# Nanobody substitutions against a cytoplasmic protein

The target, a cytoplasmic protein or one domain of it: MSHDDPAVTNPGLYRVMFENERVRVLEYRDEPGDRTRPHRHPDSVMVTLSAFRRRVSSGGHSVELALGAGEARWLGAQEHTGENIGDTATHGIFIELKEPGPASAGDGPAPLGPAPARP

The starting nanobody (VHH): ELQLVESGGGLVQAGGSLTVSCAASGFSFSTDGMGWSRQAPGKERELVAGIYSGGTTYYADTVKGRFTISRDNAKNTLYLQMNSLKPEDTAMYYCARVVFDDSRRRDSLYWGQGTQVTVSG

Backbone model:
């Protein structure tokens, strides 16, 4: 059992929508001011269903992001917390990949938070 | 320094109601998530209800519709109102708090000593 699994660590915020042997799809919902417990995502595609502002933190570092609805972003595997710092709900979908990527091409961990829209 | 003290447990008949409370001290009550877990003899600990920093609530399916979590920030007190109690709700109930240290990427999980709820009938 993984104690850093988003659906285990934050069961009030993450819900499993779909799962097979290749992917797991999570829905995420919160309200302004909510903050997650630390959790680990595998490599994922994040799809926004609402506009929101968030602070994503790990290891004393943080990034702030503001995204519109209907965006799709790569989220490299990482452990982090998230906080809704806006005035609207965060609503999004994570499509988690179960197979490791072909690339251990980069040195070090993925950059904190989702990647820019254009890799 | 940091303390969580549960109270309000007791013996109650099936179908009855009971409120358990958790008095908190030594931290900023309103900034962290809190929750209630329970453990019956021979069973795994189960997260029963939670409340996140922004007010989002969580309930386990086994208690949804019967239990209500709330907090009173002025009194630094967390509550669990339990209605329509069943014998399978019999357990030690623990108040829990998550303290997140952003610089260390670590949660610290704090528990009280628990309060026993026994549902007969």

Residues were numbered sequentially along each chain, without an antibody numbering scheme. Every structure and outcome here was predicted computationally, and none was measured in an experiment.

The site lay mostly on target loops, around P11 to L13 and G33 to P38. In the binder's CDR1, the T31 backbone hydrogen-bonded to target R35, and D32 formed a salt bridge with the same arginine. CDR2 spanned both stretches: Y52 and Y58 rested against the first, while residues 53 to 56 hydrogen-bonded to the second. In CDR3, V98, F100 and D107 gathered around target R37 and P38, and R105 lay near target R40, G59 and E79.

Each design was made from, and compared with, the best one so far, called the baseline. The starting nanobody was the first baseline.

1. The substitutions S28->T, F29->G and D32->E together ranked far lower than the baseline. Binder S28 and F29 had made no lasting contact with the target, whereas D32 had paired with target R35. The variant had no reliable predicted placement, and the loss could not be assigned to any one substitution.

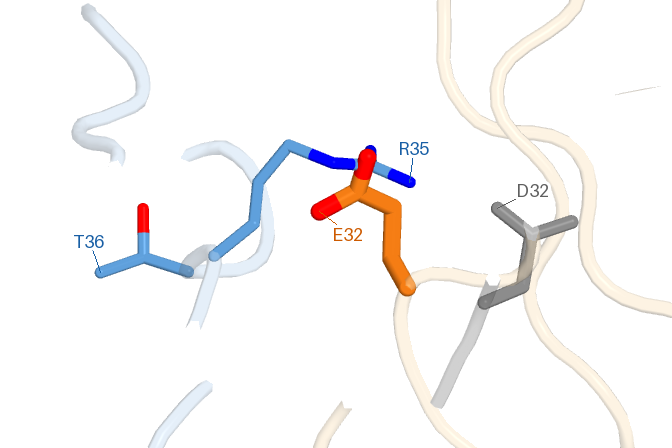
D32->E near target R35 and T36, overlaid on the baseline pose, with the old side chain gray, the new one orange and target residues blue. In every panel, a dashed line is a polar contact in that particular model; some don't hold up in repeat predictions, and the text doesn't count them.

2. Combining S53->D, Y58->Q and D107->I also ranked far lower. Binder S53 had hydrogen-bonded to the backbone of target G33 and R35, Y58 had covered target P11 and G12, and D107 had formed a salt bridge with target R37. With all these positions altered at once, no convincing complex emerged.

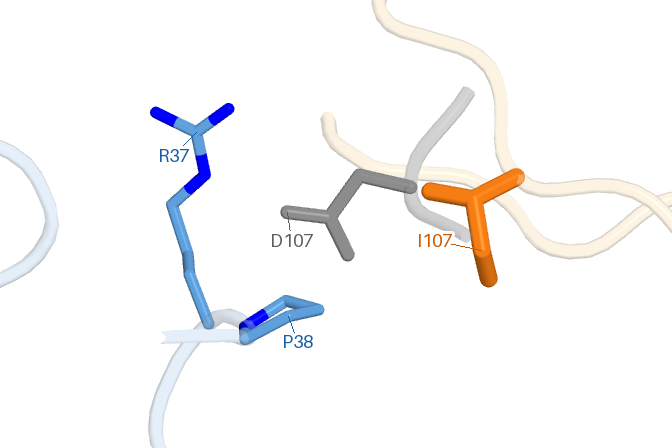
D107->I beside target R37 and P38, overlaid on the baseline pose.

3. On its own, F100->Q ranked far lower. The phenylalanine had lain against target P38 and T81, and the glutamine variant could not be placed with confidence. Aromatic rings pack well against proline, so a flexible, polar amide was probably a poor replacement on this surface.

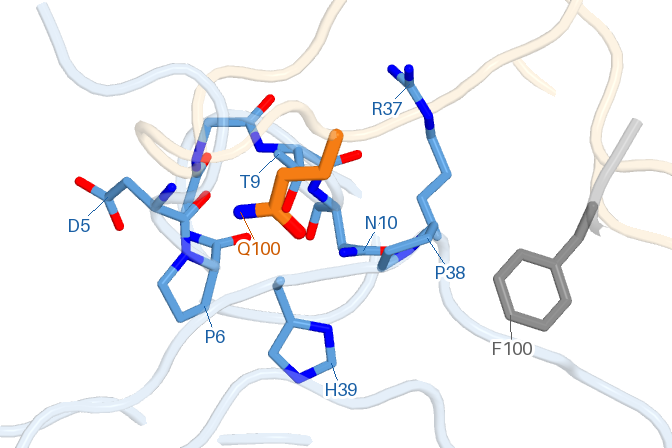
F100->Q on the baseline pose, with target D5 to N10 and R37 to H39.

4. The design carrying D32->L ranked far lower. Leucine could not reproduce the aspartate's salt bridge with target R35, and the binder's position became uncertain. The lost charge, the arrival of a branched hydrophobic group beside the arginine, or both may have been responsible.

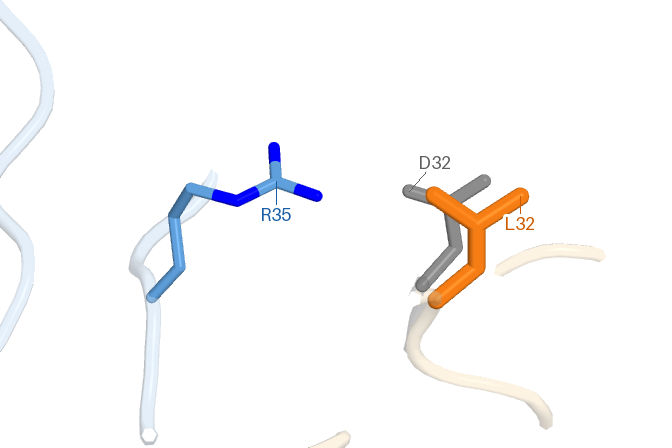
D32->L next to target R35, overlaid on the baseline pose.

5. With Y52->L, the design ranked far below the baseline. The tyrosine had packed against target G12, L13 and D34 and hydrogen-bonded to the G12 backbone. Leucine yielded no dependable pose, which suggested that hydrophobicity was not enough without a flat ring or a hydrogen-bonding group.

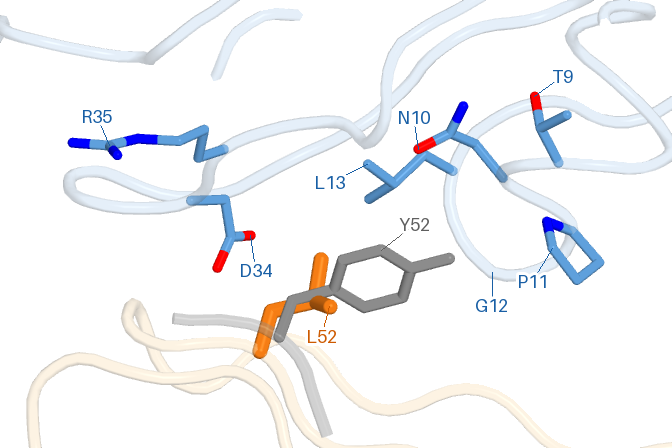
Y52->L among target T9 to L13, D34 and R35.

6. At the same position, Y52->P ranked far lower too. Proline offered neither the tyrosine's broad face nor its hydrogen bond to target G12, and the prediction did not settle on a complex. Its constrained backbone may also have distorted CDR2.

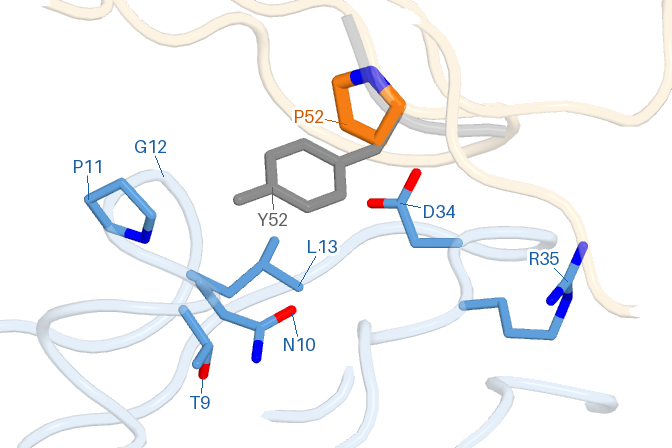
Y52->P on the baseline pose, with target T9 to L13, D34 and R35.

7. Together, Y52->N, D102->Y and D107->I ranked far lower. Binder D102 had only grazed target S57 to G60, while Y52 and D107 had been closely engaged. No trustworthy pose remained. Given designs 5 and 6, losing the ring at position 52 might have been sufficient, although this design did not isolate it.

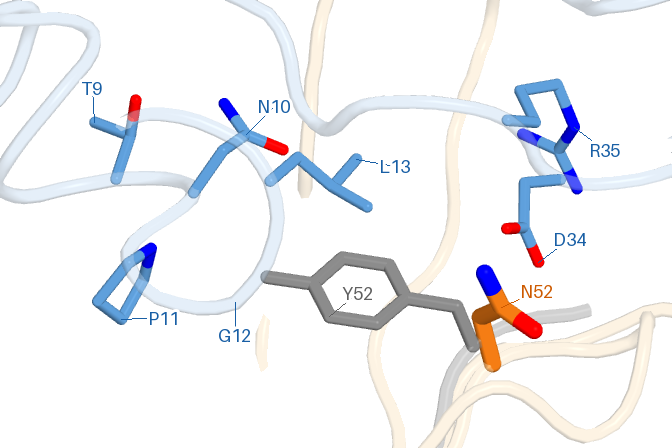
Y52->N on the baseline pose, with target T9 to L13, D34 and R35.

8. S53->T ranked about level with the baseline and was not carried forward. Threonine retained a hydroxyl and kept the hydrogen bonds to the backbone of target G33 and R35. Elsewhere, binder D107 stopped packing against target P38, and D32 lost its salt bridge with target R35. The unchanged rank suggested that this salt bridge alone did not account for design 4.

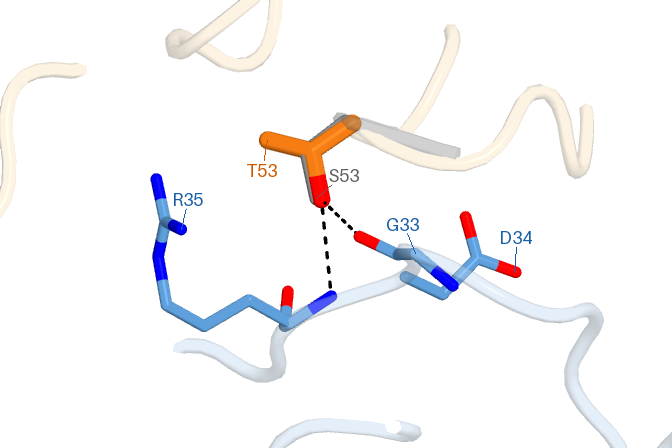
S53->T beside target G33, D34 and R35.

9. A design with G54->S, F100->W and D107->G ranked far lower. In the baseline, the binder's G54 backbone had hydrogen-bonded to target G33 and D34, F100 had met target P38 and T81, and D107 had paired with target R37. The new complex was too uncertain to show which disturbance mattered most.

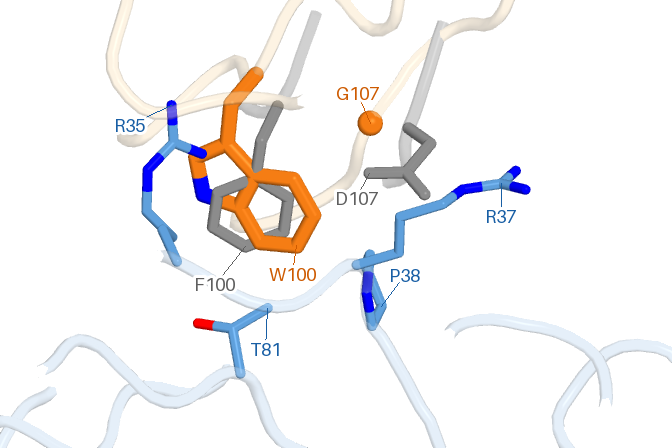
F100->W and D107->G on the baseline pose, with target R35, R37, P38 and T81.

10. V98->F ranked far higher, and this design became the baseline. Both valine and phenylalanine packed against target R37, so the gain probably came from the quality of that contact: an aromatic ring offers arginine a larger surface and can attract its positive charge. Binder F100 also shifted from target P38 to R35.

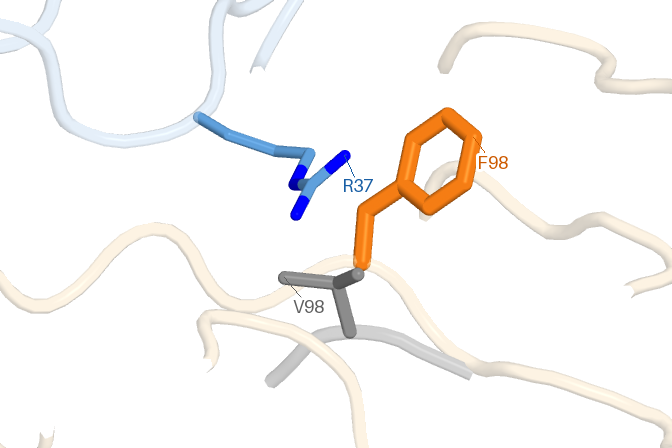
V98->F beside target R37.

11. Adding F100->W, D102->S and S108->Y gave a design that ranked lower than the new baseline. Binder F100 had rested on target R35 and T36, whereas tryptophan lay on target P38 and T81. Binder D102 had touched target S58 and hydrogen-bonded to the G59 backbone, and binder S108 had hydrogen-bonded to target R37. Neither of their replacements held a steady contact, a plausible cost that could not be separated from the tryptophan's effect.

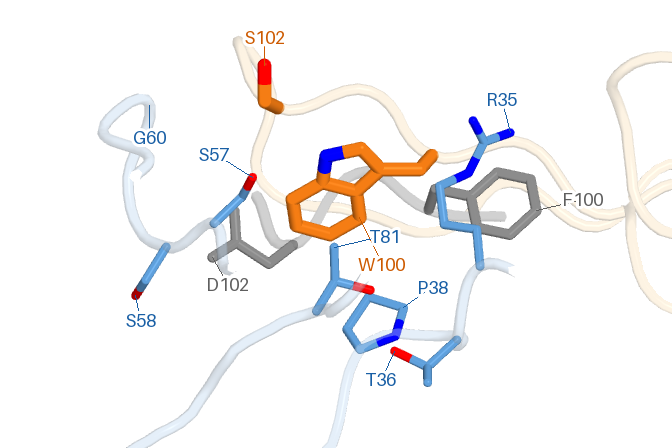
F100->W and D102->S with target R35, T36, P38, S57, S58, G60 and T81.

12. The CDR1 substitutions F29->G, D32->E and G33->L ranked higher, and all were carried forward. Binder E32 packed along target R35 and T36 in place of the aspartate's salt bridge, L33 brushed target R37, and position 29 still had no lasting contact. Binder S30 gained a hydrogen bond to target R35, and F100 moved from that arginine back to target P38. Two of these substitutions had also appeared in design 1, so their effect seemed to depend on the surrounding sequence.

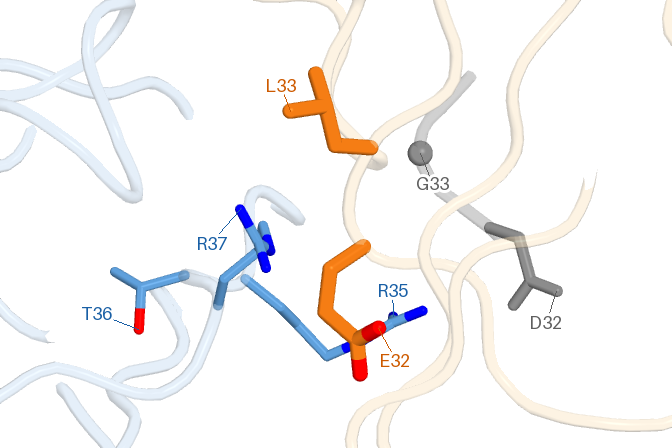
D32->E and G33->L near target R35, T36 and R37, with the old binder overlaid on the new pose.

13. D107->Y ranked far below this baseline. Tyrosine still packed against target P38 and also reached T81, but the salt bridge with target R37 was gone. Hydrogen bonds from binder S30 to target R35 and from binder D102 to target G59 disappeared as well. The added packing apparently could not replace a negative charge beside the arginine.

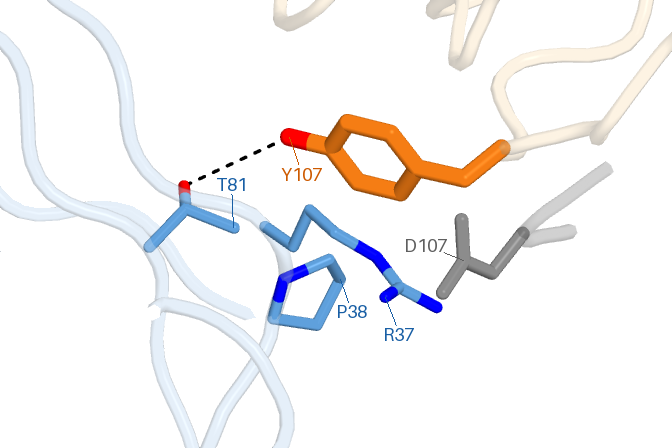
D107->Y with target R37, P38 and T81.

14. The combination of L33->E, Y58->F and F100->M ranked lower. Binder position 33 remained at the fringe of the interface, and F58 kept the tyrosine's contacts with target P11 and G12. Methionine held on to target P38 but not T81. Binder E32 moved from target R35 to R37, and D102 lost its hydrogen bonds to the backbone of target G59 and G60. No single cause stood out.

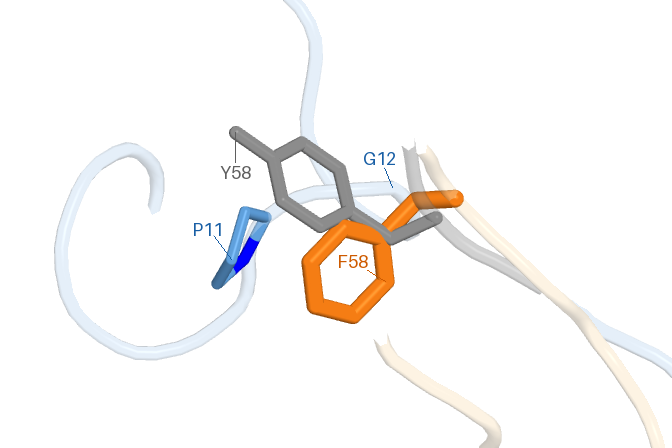
Y58->F against target P11 and G12.

15. G54->A ranked far lower. Alanine packed against target G33 and D34 and kept the backbone hydrogen bond to D34, but lost the glycine's bond to the target G33 backbone. The binder's neighbouring G55 and Y52 also lost contacts with target D34. Even a methyl group seemed to disturb the close fit between these loops.

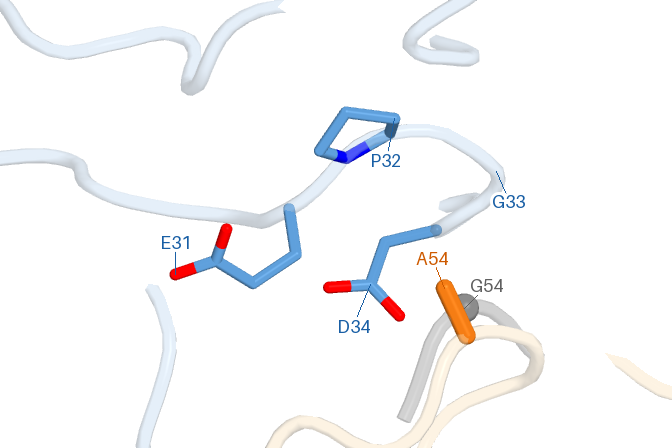
G54->A beside target E31, P32, G33 and D34.

16. With S30->L, E32->S and D107->E, the design ranked far lower. The original residues had together engaged target R35 to P38, and none of the replacements made a stable contact. The binder shifted on the target, and F100 left target P38 and T81. Preserving the charge at position 107 therefore did not guarantee the salt bridge, though the CDR1 changes obscured the glutamate's own effect.

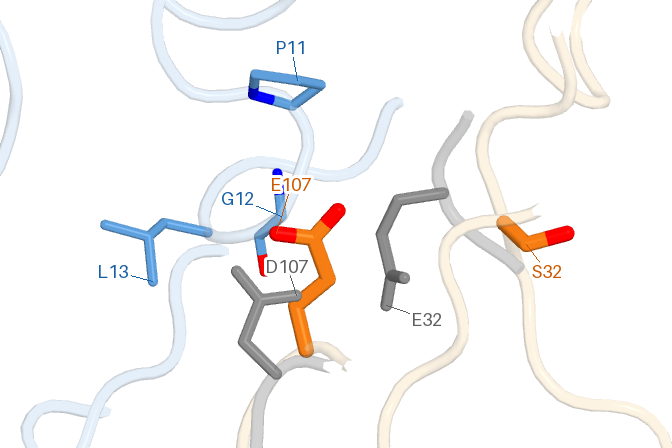
E32->S and D107->E with target P11, G12 and L13, the old binder overlaid on the new pose.

17. Y52->W ranked higher and joined the baseline. Tyrosine had contacted target G12, L13 and D34, whereas tryptophan spread across target N10, P11, L13, T36 and R37. The hydrogen bond to the target backbone moved from G12 to P11. Unlike leucine, proline or asparagine, tryptophan was both aromatic and a hydrogen-bond donor, and its larger ring probably bridged the two target loops more fully. Binder E32 also gained contact with target R37, while D102 lost its hydrogen bonds to target G59 and G60.

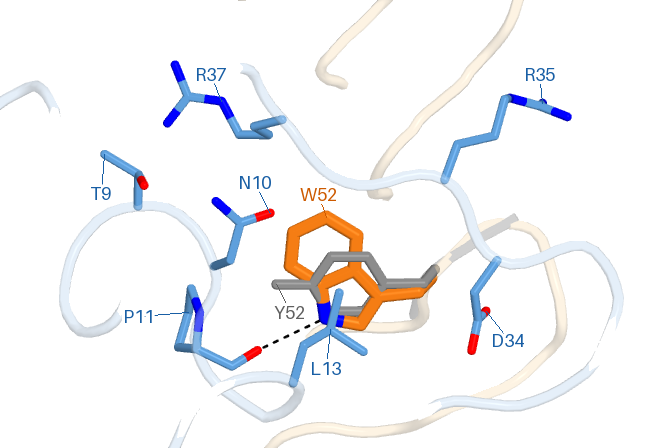
Y52->W among target T9, N10, P11, L13, D34, R35 and R37.

18. The design with G54->I ranked far lower. The glycine backbone had hydrogen-bonded to target D34, and isoleucine left no credible pose. As with alanine, the likely problem was too little room for a side chain, or a turn that needed glycine's backbone freedom.

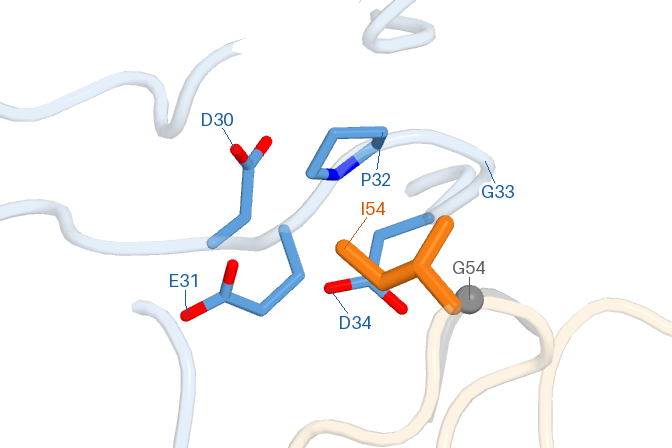
G54->I near target D30 to D34, overlaid on the baseline pose.

19. Y58->S ranked far below the baseline. The tyrosine had lain against target P11 and G12, and with serine the binder could not be positioned reliably. Phenylalanine had preserved those contacts in design 14, so the missing ring was the more likely cause.

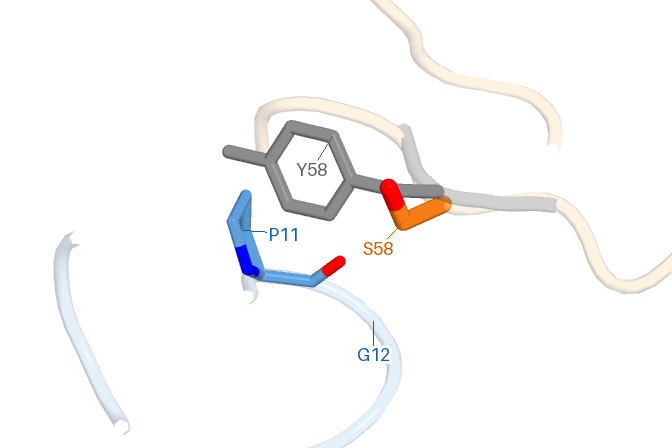
Y58->S near target P11 and G12, overlaid on the baseline pose.

Design 17 was the best overall. It carried F29->G, D32->E, G33->L, Y52->W and V98->F, ranked far higher than the starting nanobody, and had a confidently predicted interface.

Its sequence: ELQLVESGGGLVQAGGSLTVSCAASGFSGSTELMGWSRQAPGKERELVAGIWSGGTTYYADTVKGRFTISRDNAKNTLYLQMNSLKPEDTAMYYCARFVFDDSRRRDSLYWGQGTQVTVSG

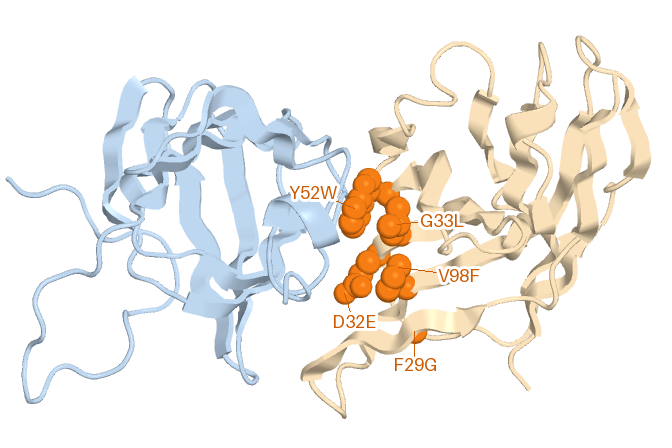
The whole final complex, with the target pale blue, the binder pale orange and the side chains that differ from the start as orange spheres.

Against this target, the predictions favored aromatic side chains laid over the prolines, glycine and arginine of the contacted loops. Binder position 52 did best as tryptophan, which spanned both loops and hydrogen-bonded to the target backbone. Position 98 preferred phenylalanine to valine against target R37. Tyrosine at 58 suited target P11 and G12, and phenylalanine at 100 suited target P38.

Around those rings, the predictions favored aspartate at binder position 107, paired with target R37, and a compact CDR2 turn hydrogen-bonded to target G33 to R35. That turn accepted serine or threonine at 53 but only glycine, among the residues tried, at 54. The higher-ranking designs all kept an acidic residue at binder position 32, although the benefit of glutamate was never separated from that of G29 and L33.

The changes to avoid, for predicted binding, were adding a side chain at binder position 54, removing the ring at 52, 58 or 100, and exchanging the acid at 32 or 107 for a bulky uncharged residue.